A single tryptophan stood out among the charged and aliphatic side chains of this largely helical site on RNA polymerase subunit sigma-70. The binder was an antibody Fv, numbered here sequentially along each chain. Every structure and outcome below came from a model's prediction, and none was measured in a lab.

Target: MDKKLLSDYIDACAMVKETEQEIKKLKQKKIKIAEGVVKGSNPEFPYQPRNFHIHGTEFGYADDMNLRRKEKVLEERKKRAEEIKTQTEEWMNSIPLRMQRIVKYKIFEGLSWEETAGRLGRKANGDSLRMEFHNFMKKIK

Starting design: VH: QVQLVETGGGLVQPGGSLRLSCEASEIPFDDDTMTWVRQAPGKGLEWVSLIRISGFSLLSDSLKGRFTVSRDNSKNTMNLEMNSLRAGDTAVYYCARGDLFGPLLSNVWGQGTTVTVSS VL: AIQLTQSPSSLSASVGDRVTITCQATHDLSAELNWYQQKPGKAPKLLIYDASNLQTGVPSRFSGSGFGTTFTFTISSLQPEDIATYFCHQQNRVRAIFGPGTKVEIK

Backbone model:
Amino acid sequence: MDKKLLSDYIDACAMVKETEQEIKKLKQKKIKIAEGVVKGSNPEFPYQPRNFHIHGTEFGYADDMNLRRKEKVLEERKKRAEEIKTQTEEWMNSIPLRMQRIVKYKIFEGLSWEETAGRLGRKANGDSLRMEFHNFMKKIK
Amino acid sequence: QVQLVETGGGLVQPGGSLRLSCEASEIPFDDDTMTWVRQAPGKGLEWVSLIRISGFSLLSDSLKGRFTVSRDNSKNTMNLEMNSLRAGDTAVYYCARGDLFGPLLSNVWGQGTTVTVSS
Amino acid sequence: AIQLTQSPSSLSASVGDRVTITCQATHDLSAELNWYQQKPGKAPKLLIYDASNLQTGVPSRFSGSGFGTTFTFTISSLQPEDIATYFCHQQNRVRAIFGPGTKVEIK
């Protein structure tokens, strides 16, 4: 149960990140096309066709609908990740403080094992901390 | 020692299908994330998929719709279903064990099974 | 999507030489970059995880450093058994990407 909760949180956060990256890519495509159209506008001539196509990319109606769909999916995924995070924080009240700090740094803040060890002080290094947490998680069930 | 064994490779025609299996010996399968990685002849490594104890799985974007990953924790096995195979899918397919909270891929790898897609 | 590049693509060095391989990322990885060794016909072997941490059982002549987008892998004194291809590898918690590899040979 508790290992599944942490696994579900990791996965929910990863899906949020992936969706954010997909949205960022679509927004960058939209911005580049809009900039080409603005540069292509000239009140003295029909100006747009050449500059609009210099990148070989277009942002059509289907792309805009995909962007809006992705934004809706992102909101749903953020809500799910926050729900799981809240459940995880409640569970953390039942485990040793050292493990709570590990979960905070490694899982919630996404630090490396070495960075997490640095936050926990000189008695830990990344590899030993990873093994300590792994062994703790194997014992709870 | 920890061992992973891939099976199911072979020669197949374009458009064909194969099912690869990865079986873990003597190590609790239920503690780890399992991963498929492939390597075309003379080429680099390419991540294919992961699957967690929970059943959550993810495939490389280029393989979605053609490949499916699954696991049976009671049998300590992970499977890769490959459909609509193409010449570009020719590779050695490795399974590997990952740590949920550490490297996605670890030192526990199988020896690989070879898939050859040729007309 | 994150892309990794490596330089050089291949190198040839003498036993005892210091060997340096660089990995570049298109995105800030913080320290989440690993190094793998692959000998011909074998599965890859993890050497360095999280940029600089030496995997258990790996000789101390191997080391790594870097943060953000630029990472360096070093063999302080090349040995004959180090003939292999070396890959940088990035993971987030659900996906992995490999660099194209650097082939290391002995002169």

At the start, heavy F101 in CDR-H3 lay against that tryptophan, target W113, and neighboring L6, I10, I107 and F133. Heavy D31, R52 and D99 formed salt bridges with target K3, D11 and R130, respectively, and light R95 with target E18.

## Variant 1: heavy G102S, light Y49L

Heavy G102 in CDR-H3 had grazed target R130, while framework residue light Y49 had packed against and hydrogen-bonded to target D127. The variant was a better predicted binder and became the baseline.

Heavy S102 made no steady contact, and light L49 only brushed target D127 and R130. Elsewhere, heavy L100 gained packing on target L6 and light E32 on target S112, while light R95 lost its packing on target E18. The benefit may have been indirect, and neither swap was isolated.

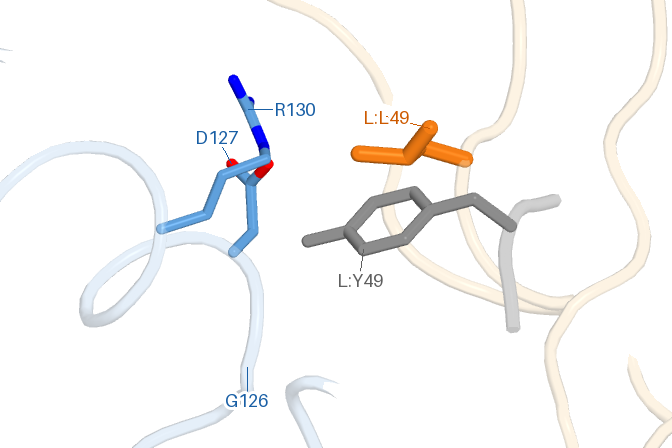
Light Y49L near target D127 and R130, with the old side chain gray, the new one orange and target residues blue. These views use one predicted model apiece and draw its polar contacts as dashes; some don't hold up in repeat predictions, and the text doesn't count them.

## Variant 2: heavy S106D, light R93Y

Heavy S106 in CDR-H3 had no steady partner. Light R93 in CDR-L3 had packed on target I10 and hydrogen-bonded to the backbone of K106 and I107, despite lying near K106's positive charge. This pair scored below the baseline.

Heavy D106 found no partner either, and light Y93 kept only the I10 packing. In this pose, relieving the repulsion apparently did not repay the lost hydrogen bonds.

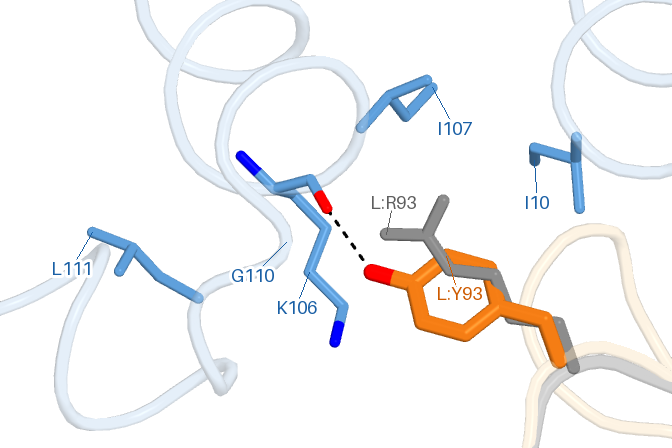
Light R93Y beside target I10, K106 and I107.

## Variant 3: heavy L100Y, heavy L105D

Both leucines sat in CDR-H3, heavy L100 against target L6, S7 and I10, and heavy L105 against target R130. Replacing them was expected to reduce affinity.

Heavy Y100 kept target S7 and reached M137 but left L6 and I10. Heavy D105 formed no salt bridge with target R130 and hardly reached it. Weaker hydrophobic packing was a plausible cause.

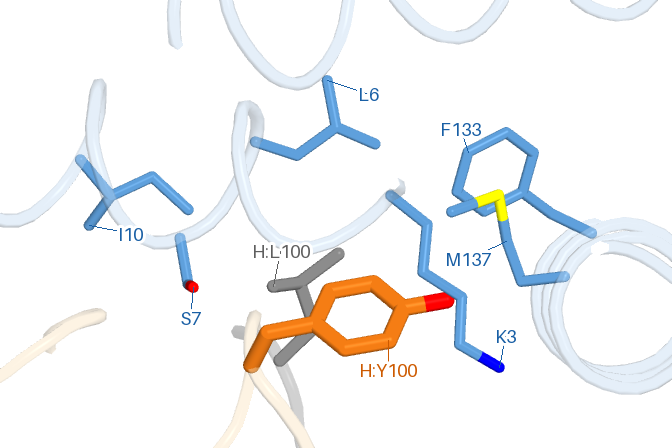
Heavy L100Y among target L6, S7, I10 and M137.

## Variant 4: heavy D31L, heavy F56L, light R95A

Heavy D31 in CDR-H1 had paired with target K3, and light R95 in CDR-L3 with target E18. Heavy F56 in CDR-H2 had covered target D11 and M15. The result was a large predicted loss.

The model could not place the variant reliably. Removing the salt bridges while shrinking an aromatic contact probably cost too much at once.

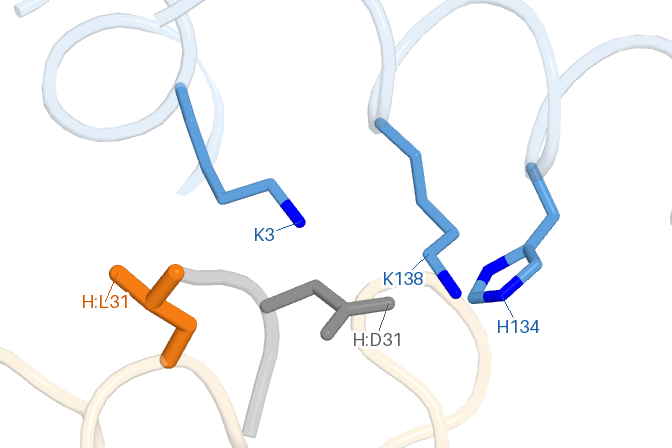
Heavy D31L near target K3, with the variant overlaid on the baseline's pose.

## Variant 5: heavy F29S, light L49Y, light R93Y

Heavy F29 in CDR-H1 had made no steady contact, light L49 had skimmed target D127 and R130, and light R93 had engaged target I10, K106 and I107. The variant scored far below the baseline.

No trustworthy pose emerged. Phenylalanine at heavy 29 often supports its loop from within, so serine may have loosened CDR-H1, though the light-chain swaps could also have contributed.

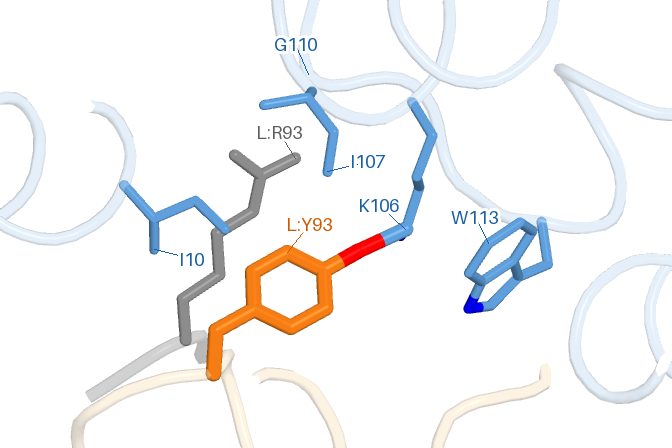
Light R93Y with target I10, K106, I107 and W113.

## Variant 6: heavy F56Y, light R93L, light R95I

Heavy F56 had rested on target D11 and M15. Light R93 had bonded to the target backbone at K106 and I107, and light R95 to target E18. These swaps were computed to be strongly unfavorable.

The binding geometry became uncertain. Aliphatic side chains cannot supply arginine's hydrogen bonds or charge, a likely cost that could not be separated from the added hydroxyl at heavy 56.

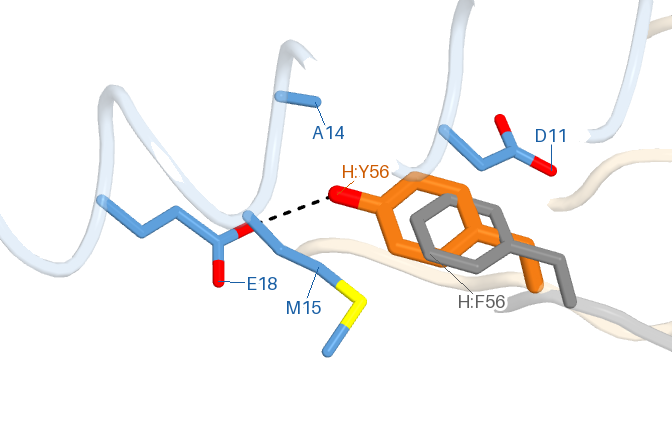
Heavy F56Y next to target D11 and M15.

## Variant 7: heavy D31I, heavy S54D, light S30T

Heavy D31 had formed the salt bridge with target K3. Heavy S54 in CDR-H2 had lightly touched target D8, as light S30 in CDR-L1 had target S112 and E115. This was a much poorer predicted binder.

With no dependable pose, the explanation remained an inference: isoleucine removed a complementary charge, while the new aspartate may have repelled target D8.

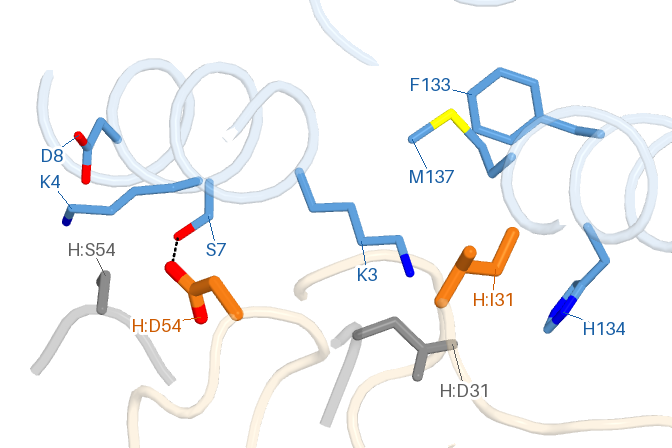
Heavy D31I and S54D near target K3, K4 and D8.

## Variant 8: heavy F56Y, light E32G, light L49Q

Light E32 in CDR-L1 had paired with target K106 and packed on S112. Heavy F56 had lain over target D11 and M15, and light L49 at the fringe of D127 and R130. Affinity was predicted to fall sharply.

The complex was not modelled with confidence. Glycine erased a salt-bridging side chain, but heavy F56Y, shared with variant 6, was also suspect.

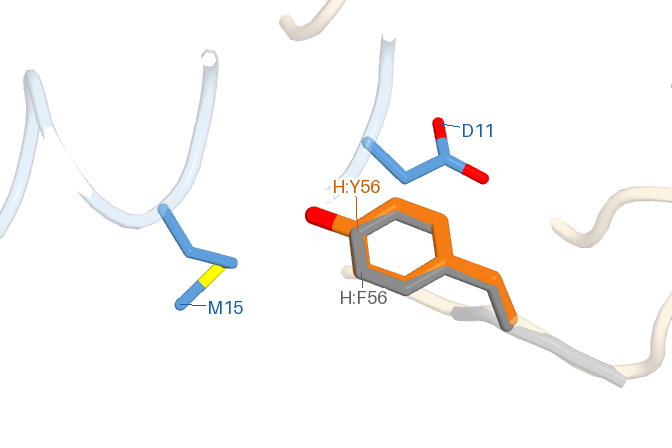
Heavy F56Y by target D11 and M15, with the variant superimposed on the baseline's pose.

## Variant 9: heavy P28S, heavy L105F, light L49Y

Heavy P28 in CDR-H1 had no steady target contact, heavy L105 had packed on target R130, and light L49 had only approached D127 and R130. Together the swaps gave a predicted loss.

Heavy S28 stayed uninvolved, heavy F105 kept the R130 packing, and light Y49 recovered its hydrogen bond and packing with target D127. These contacts did not explain the decline.

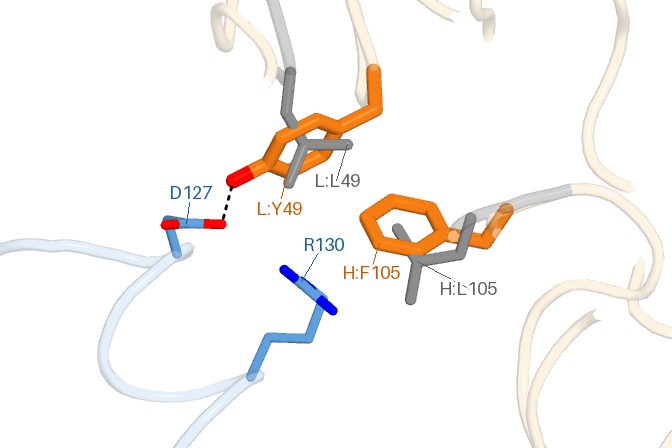
Light L49Y and heavy L105F around target D127 and R130.

## Variant 10: heavy L100T, light S30D, light V94P

Heavy L100 had packed on target L6, S7 and I10, and light V94 in CDR-L3 on target A14. Light S30 had grazed target S112 and E115. The combination scored far below the baseline.

Its placement was unresolved. Threonine offered less hydrophobic surface, aspartate may have repelled target E115, and proline could have distorted CDR-L3.

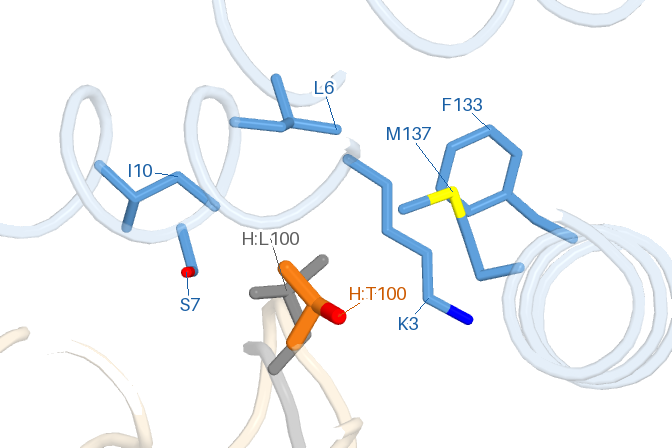
Heavy L100T beside target L6, S7 and I10.

## Variant 11: heavy R52Y, light L49R, light R95D

Heavy R52 in CDR-H2 had paired with target D11, and light R95 with target E18. Light L49 had sat loosely by target D127 and R130. The changes were expected to reduce affinity greatly.

No convincing pose remained. The acidic face of this target helix had lost its arginine partners, and light D95 may have turned attraction to E18 into repulsion.

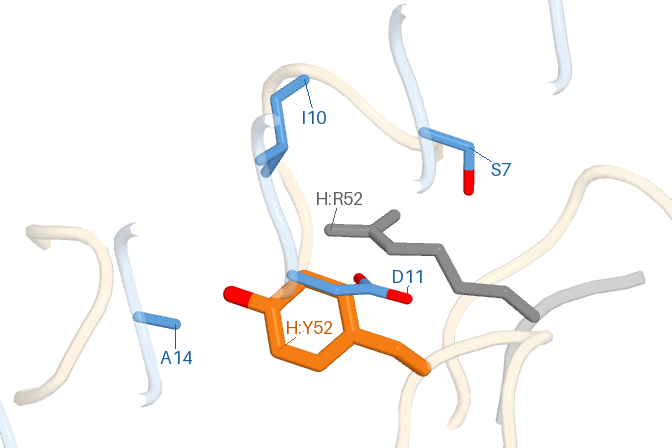
Heavy R52Y near target S7 and D11.

## Variant 12: heavy S106D, light Q91E, light R93Y

Neither heavy S106 nor light Q91 in CDR-L3 had steadily touched the target. Light R93 had packed on target I10 and bonded to the backbone of K106 and I107. The variant brought a large predicted gain and became the baseline.

The pose shifted. Heavy D106 now engaged target H134 and formed a salt bridge with K138, light Y93 packed on target I10 and I107, and heavy K64 paired with target E18. Heavy L100 traded target L6 and I10 for K3.

Only light Q91E separated this design from variant 2, so it made the difference in this combination. Since E91 had no steady target contact, it probably acted through loop shape or overall charge.

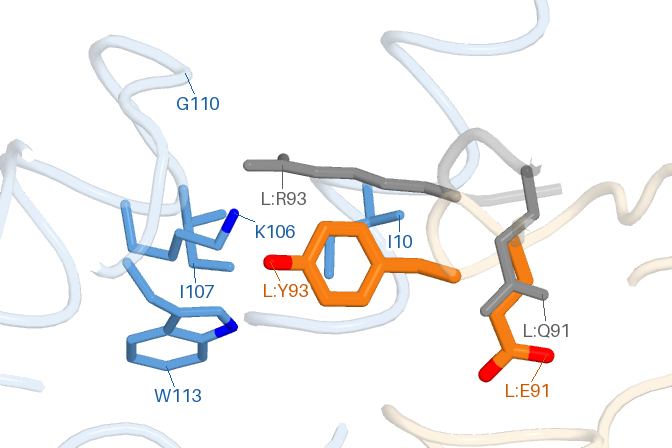
Light R93Y and Q91E, shown with target I10, K106, I107 and W113.

## Variant 13: heavy I53A, heavy L58M, heavy N107S

In CDR-H2, heavy I53 had brushed target K4, and heavy L58 target M15 and E18. Heavy N107 in CDR-H3 had no steady partner. The swaps were computed to be favorable, and all were carried into the baseline.

Heavy A53 and S107 made no steady contact, and heavy M58 merely grazed target E18. The contacts left the improvement unexplained.

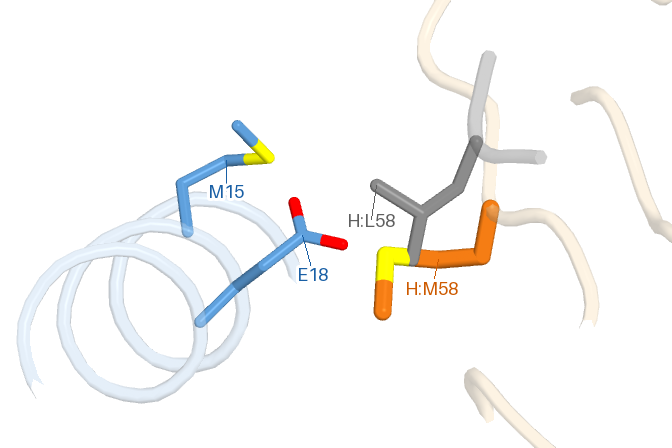
Heavy L58M near target M15 and E18.

## Variant 14: heavy F56M, heavy F101Q

Heavy F56 had covered target D11 and M15, while heavy F101 had packed on target L6, S7, I10 and M137. Predicted binding dropped steeply.

Heavy M56 retained only target D11, and heavy Q101 only target M137. A flexible chain and a polar amide probably filled these surfaces less well than the rings had.

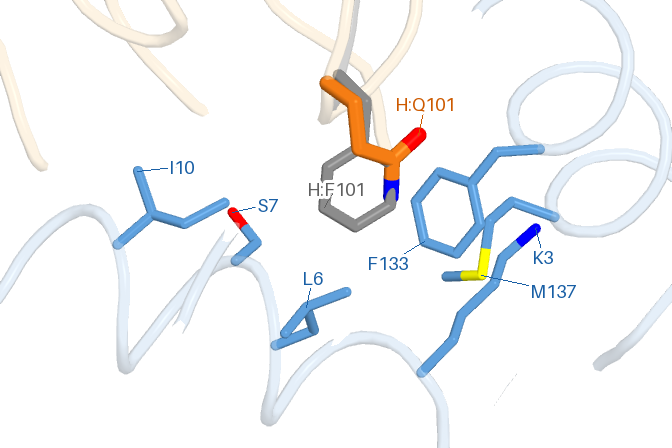
Heavy F101Q among target L6, S7, I10 and M137.

## What the predictions favored

Variant 13 was the best design, with a confidently modelled interface and far better predicted binding than the start. It carried heavy I53A, L58M, G102S, S106D and N107S, and light Y49L, Q91E and R93Y.

Final design: VH: QVQLVETGGGLVQPGGSLRLSCEASEIPFDDDTMTWVRQAPGKGLEWVSLIRASGFSMLSDSLKGRFTVSRDNSKNTMNLEMNSLRAGDTAVYYCARGDLFSPLLDSVWGQGTTVTVSS VL: AIQLTQSPSSLSASVGDRVTITCQATHDLSAELNWYQQKPGKAPKLLILDASNLQTGVPSRFSGSGFGTTFTFTISSLQPEDIATYFCHQENYVRAIFGPGTKVEIK

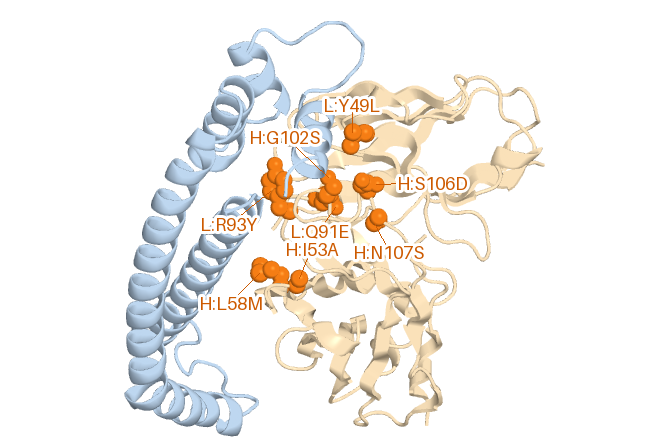
The final complex, with the target pale blue, the binder pale orange and side chains that differ from the start as orange spheres.

The predictions favored nonpolar packing along the target's first helix: phenylalanine at heavy 101 against L6, I10 and M137, leucine at heavy 100 by S7, phenylalanine at heavy 56 over D11 and M15, and valine at light 94 on A14. Tyrosine at light 93 suited target I10 and I107, but appeared in a predicted gain only alongside light E91 and heavy D106.

Around this packing, they favored complementary charges. Heavy D31 met target K3, heavy D106 met K138, light E32 met K106 and R130, and light D50 also met R130. Heavy R52 paired with target D11, and heavy K64 and light R95 with E18. Heavy D99, S102 and D106 hydrogen-bonded to target H134.

Because swaps came in groups, the cautions at single positions remained tentative. The predictions argued against replacing heavy F56, L100 or F101, removing the charge of heavy D31, heavy R52, light E32 or light R95, and adding acids near target D8, E18 or E115.